The target was a serine protease from a Planctomycetota bacterium.

Target sequence: MNHLDAISAACGVLVDPDLNGPFRHRATAWQAAPGEWVTVWSDETPPGPHCQLIIAHSGAVSAISHWESEGPIAGFHADSAATSLPIAENELHKRQQVICVGYPSVIDHPAFSIHRGSLTPERYHPYLCPWIIRGHVALFSAEQAWLAGAGYHGMVGSPVVNHEGAVLGMLLDDQPAEPHVPPLSPFLRVTQ

Starting binder: RLKRLILKIMKRYLKEGKVNKEKKKYFSKMLGFSEEEIEEMAKIVKKLTDEEADEYLEKVYESK

The predicted pose of the binder on its target:
Amino acid sequence: MNHLDAISAACGVLVDPDLNGPFRHRATAWQAAPGEWVTVWSDETPPGPHCQLIIAHSGAVSAISHWESEGPIAGFHADSAATSLPIAENELHKRQQVICVGYPSVIDHPAFSIHRGSLTPERYHPYLCPWIIRGHVALFSAEQAWLAGAGYHGMVGSPVVNHEGAVLGMLLDDQPAEPHVPPLSPFLRVTQ
Amino acid sequence: RLKRLILKIMKRYLKEGKVNKEKKKYFSKMLGFSEEEIEEMAKIVKKLTDEEADEYLEKVYESK
């Protein structure tokens, strides 16, 4: 079975069409149960009233509601995706092989210049392409872990899963390391 | 952290009376309450202020 299809089918992208400003790609989110979505949200304010979820596989655009946060993580209600991701039951271990699937912000990527002036969630959906990071857990603490893998812009909230497709954590903002240092991508642990 | 997030979400659903069978199953799995316990909490939370409901649910969660 192709775990990548199952993971991608559970993902979506939070966007802010901002009718009076630039269109924004805010985060990747994943469905933990039908209609129950989880993400990482680093802003002090919740999303504005126009923030919407693009369900990545279908392209459906959903309103969001019932936003709640606990530190850097947030949960919300929206339309259901085709699949949900279970939470991993086991502890992290060193060198555990993991996969992260997320949706980088193509708006900010020089190779994918798009015209923002009339961009809507429906027009943005065809540009969404899942980015797949295969790596291992390089190190971890009680709250945070680091994936040995390449950095990428805009994938905050992306699920980091084990070989069974169960969520170990969510990607944080990626800060490319020094050019001479191997890339480590931090993720927030959800199991402990 | 995740369990506390889900507890906040459950409180809101309980106050609004929007806890269907699917939601009870989700909260039961994630938080460790039985579906019967969730139904009882719904009756109690409905009678409480937001602050009282937070305090009640925190005590119930901690007693597990």

All structures and binding effects described here were predicted by computation, and none was measured experimentally.

## Mutant 1: K23M

Binder K23, in helix 2, formed a salt bridge with target E36 and a hydrogen bond to the backbone of target P34. Methionine was predicted to improve binding, and this mutant became the working design. M23 rested against target A33, while binder R12 switched its salt bridge from target E68 to E36. The gain may have come from adding a nonpolar contact while E36 kept a charged partner.

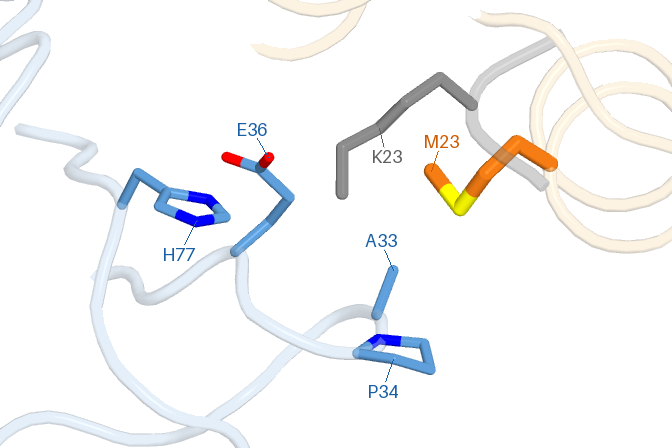
K23M near target A33, P34 and E36, with the old side chain gray, the new one orange and target residues blue. The close-ups each come from a single predicted structure, whose polar contacts are dashed; some don't hold up in repeat predictions, and the text doesn't count them.

## Mutant 2: R1K+K8Y

Binder R1 touched target I73. K8, in helix 1, lay against target E68, hydrogen-bonded to the S69 backbone and paired with E70. The mutant scored far below the working design and could not be placed reliably. Losing the charge at position 8 seemed the likelier cause, though the replacements were not separated.

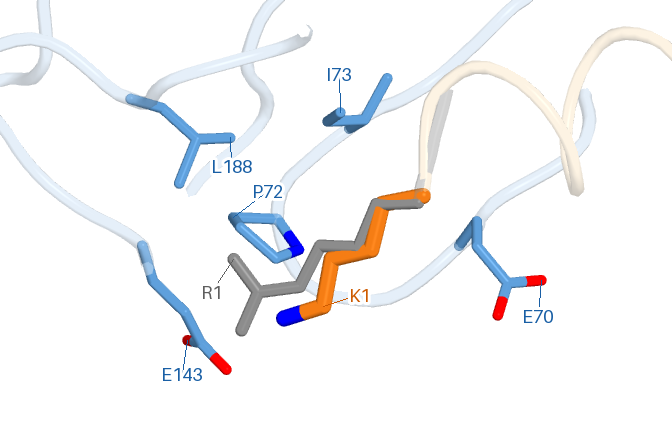
R1K, overlaid on the earlier design's pose, near target E70, P72 and I73.

## Mutant 3: L5I+R12E

On binder helix 1, L5 sat among target V38, E68, A74 and G75, while R12 paired with target E36 and touched H66. A large predicted loss followed, with no dependable binding geometry. Glutamate probably met repulsion from the acidic surface, and isoleucine, which branches closer to the backbone, may have fitted the leucine site poorly.

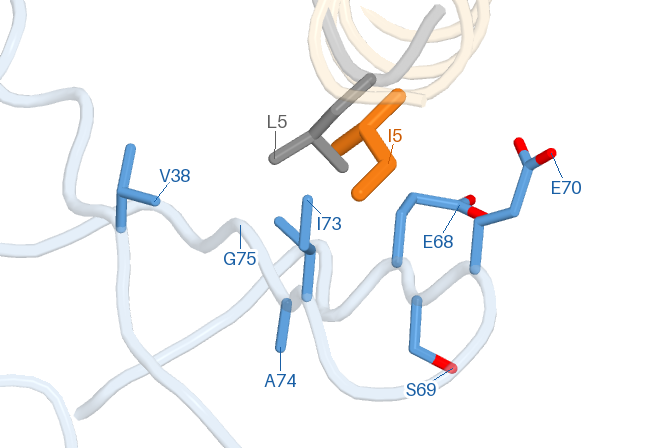
L5I among target V38, E68, A74 and G75.

## Mutant 4: L2R

Binder L2, at the start of helix 1, contacted target V38, I87 and V190. Arginine was predicted to impair binding severely, and the binder's position became uncertain. This single replacement suggested that the hydrophobic patch could not compensate a charged group for its lost contact with water.

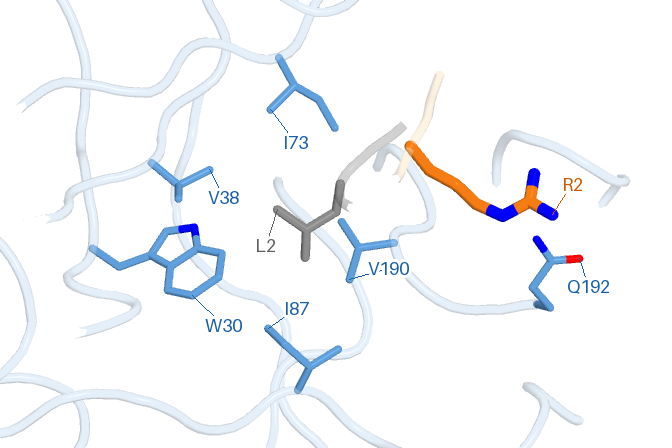
L2R, superimposed on the earlier pose, beside target V38, I87 and V190.

## Mutant 5: R4A+L5R

Binder R4 leaned on target E70, and its neighbour L5 occupied the site lined by target V38, E68, A74 and G75. The modelled interface deteriorated sharply, leaving no trustworthy arrangement. Despite the nearby glutamates, arginine probably suited the nonpolar floor of this site badly, although shortening R4 could also have contributed.

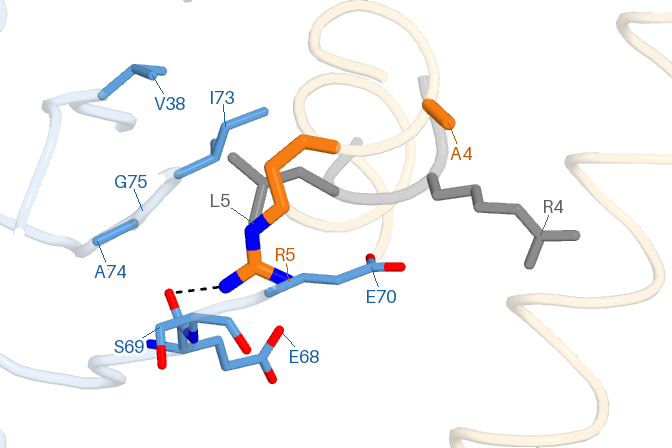
R4A+L5R near target V38, E68, E70 and A74.

## Mutant 6: E16S

Binder E16, in helix 1, only grazed target H66. Serine left predicted binding essentially unchanged and was not kept. S16 made no persistent contact, suggesting that the glutamate had contributed little.

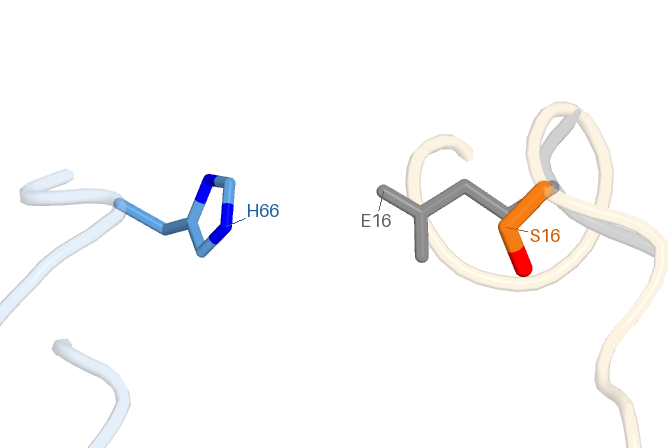
E16S near target H66.

## Mutant 7: E16H+E22D

Binder E16 brushed target H66, and E22, in helix 2, rested on target P34. This mutant scored below the working design. Neither new side chain held a lasting contact with the target. Since position 16 had tolerated serine, the shorter aspartate's failure to reach P34 was a plausible cause, though a penalty from histidine could not be excluded.

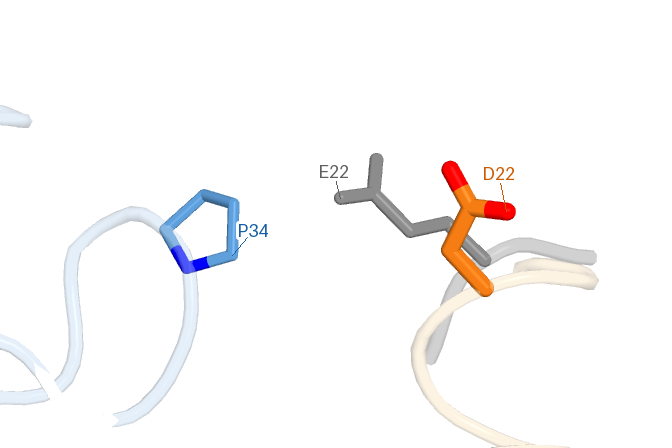
E22D near target P34.

## Mutant 8: L5M+R12F

Binder L5 nestled against target V38, E68, A74 and G75, and R12 engaged target E36 and H66. The result was a large predicted loss. M5 reached target S69 and I73 but left V38, while F12 lay against target E68. Elsewhere, binder Y13 gained a hydrogen bond to target H77, and binder M23 lost target A33. The new contacts apparently could not make up for those lost, including the E36 salt bridge.

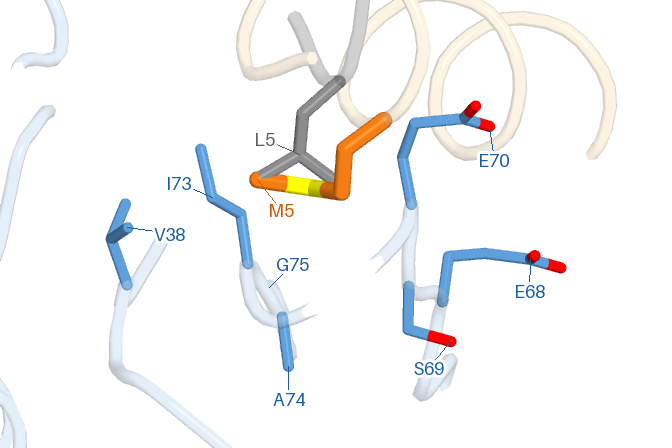
L5M among target V38, E68, S69, I73 and A74.

## Mutant 9: R1M+E22Q

Binder R1, at the N-terminus, touched target I73, and E22 touched target P34. Together the replacements gave a predicted gain, and both entered the working design. M1 spread across target E70, P72, I73 and L188, while Q22 retained P34. Binder L2 also reached target I73, L5 reached E70, and R4 formed a salt bridge with E70.

Methionine plausibly seated the start of helix 1 more snugly. Glutamine preserved the reach of glutamate while removing a negative charge near an acidic target. Their separate contributions remained unknown.

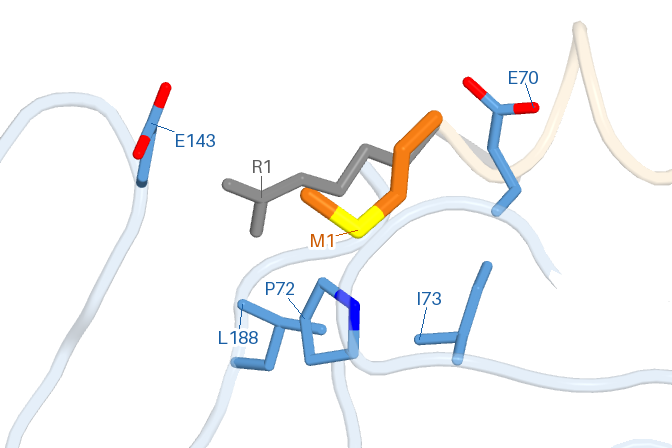
R1M beside target E70, P72, I73 and L188.

## Mutant 10: I9K

Binder I9, midway along helix 1, lay against target E36. With lysine there, the mutant scored far below the working design, and no reliable complex emerged. A nearby glutamate did not guarantee a useful salt bridge: isoleucine probably supplied nonpolar packing that a flexible, charged side chain could not reproduce.

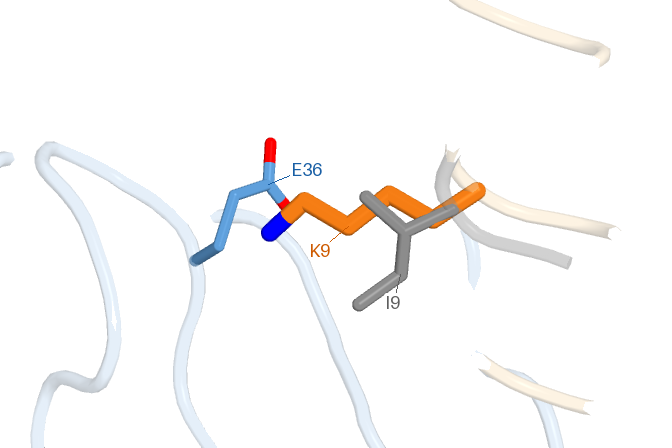
I9K, laid over the earlier pose, next to target E36.

## Mutant 11: L2D+M30W

Binder L2 contacted target I73, I87 and V190, and M30, in helix 2, also met I87. The pair was predicted to impair binding greatly, and the binding mode was left unresolved. Aspartate on the hydrophobic patch echoed L2R, suggesting that either charge was unwelcome, though the bulk of tryptophan may have added to the loss.

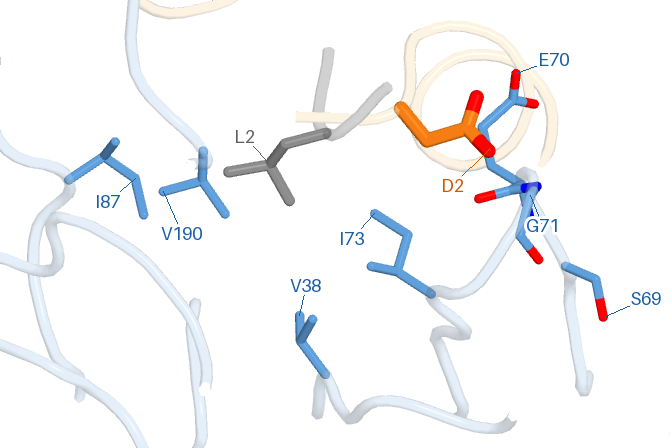
L2D, overlaid on the earlier pose, near target I73, I87 and V190.

## Mutant 12: L5W

Binder L5 was by now surrounded by target V38, E68, E70, I73, A74 and G75. With tryptophan, the modelled interface deteriorated drastically, and the binder had no convincing placement. The large ring system probably exceeded the available room, so hydrophobicity alone appeared insufficient here.

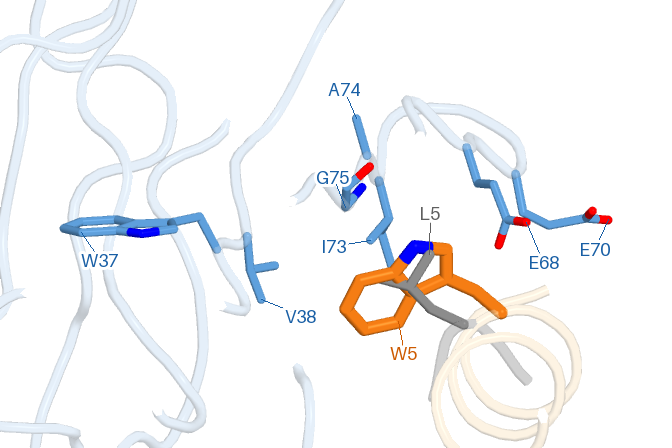
L5W among target V38, E68, I73, A74 and G75.

## Mutant 13: Y26F+M30Q

On binder helix 2, Y26 covered target A32 and A33, and M30 touched target I87. The mutant scored above the working design and took its place. F26 and Q30 kept the same partners, while the salt bridge from binder R4 to target E70 disappeared. These contacts did not explain the gain. Removing a hydroxyl beside two alanines may have helped, but neither replacement was tested alone.

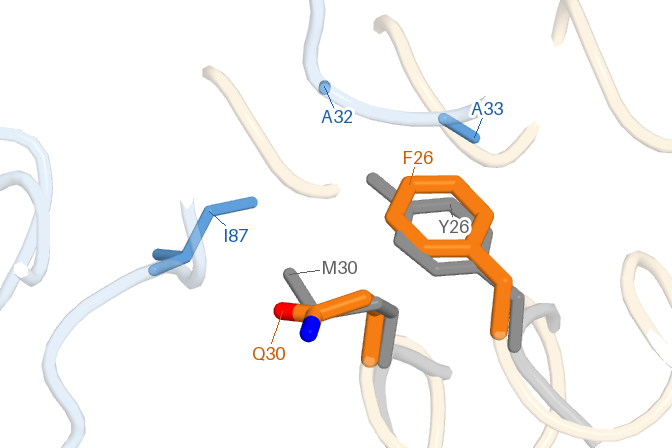
Y26F+M30Q beside target A32, A33 and I87.

## Mutant 14: K8N+F26I

Binder K8 still engaged target E68, the S69 backbone and E70, while F26 lay over target A32 and A33. The predicted loss was large, and the complex could not be modelled with confidence. Asparagine lacked the charge and reach of lysine, and isoleucine lacked the flat aromatic face. Either could have been responsible.

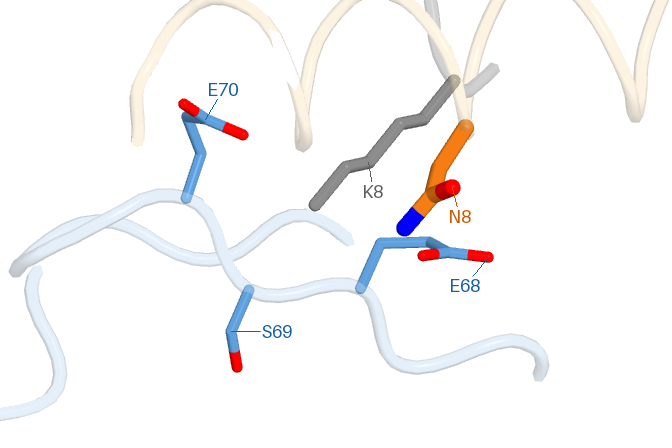
K8N, superimposed on the earlier pose, near target E68, S69 and E70.

## Mutant 15: M41Y

Binder M41, in helix 3, had no consistent contact with the target. The mutant scored about level with the working design and was not carried forward. Y41 found no steady partner either, which probably explained the indifference.

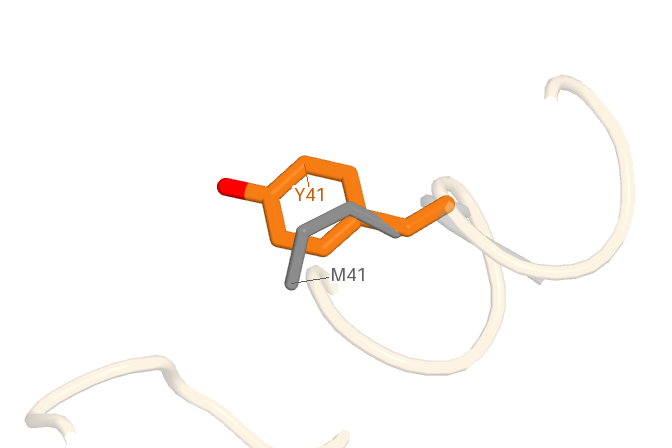
M41Y, with no target residue close enough to be drawn.

## The final design

Mutant 13 was the best design overall. It carried R1M+E22Q+K23M+Y26F+M30Q, scored far above the starting binder and had a confidently predicted interface.

Final binder: MLKRLILKIMKRYLKEGKVNKQMKKFFSKQLGFSEEEIEEMAKIVKKLTDEEADEYLEKVYESK

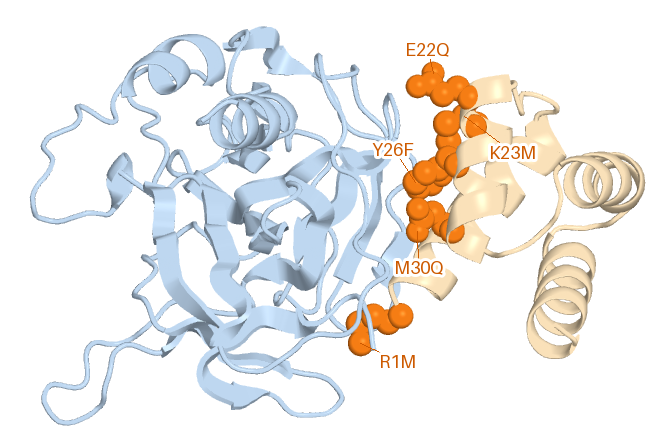
The whole final complex, with the target pale blue, the binder pale orange and side chains that differ from the start as orange spheres.

## What the predictions favored

The predictions favored a nonpolar start to the binder: M1 against target P72, I73 and L188, L2 on target V38, I73, I87 and V190, and L5 in the site around target V38, A74 and G75. Every mutant that replaced L5 fared much worse, although only tryptophan was tried alone.

Along helix 1, the favored design met the target's glutamates with long, positive side chains, K8 for E70 and R12 for E36, though each was only ever replaced alongside another residue. Binder I9 supplied nonpolar packing beside target E36, and Y13 hydrogen-bonded to it.

On helix 2, the preferred combination put uncharged Q22, nonpolar M23 and aromatic F26 over target A32 to P34, with Q30 against target I87. Binder K29 paired with target E89 in the final model but was never varied. Binder positions 16 and 41 offered no predicted gain with the residues tried.

The predictions argued against charge at binder positions 2, 5 and 9, excess bulk at 5 and removal of the positive charges at 8 and 12, and more tentatively against a shorter side chain at 22 or loss of the ring at 26.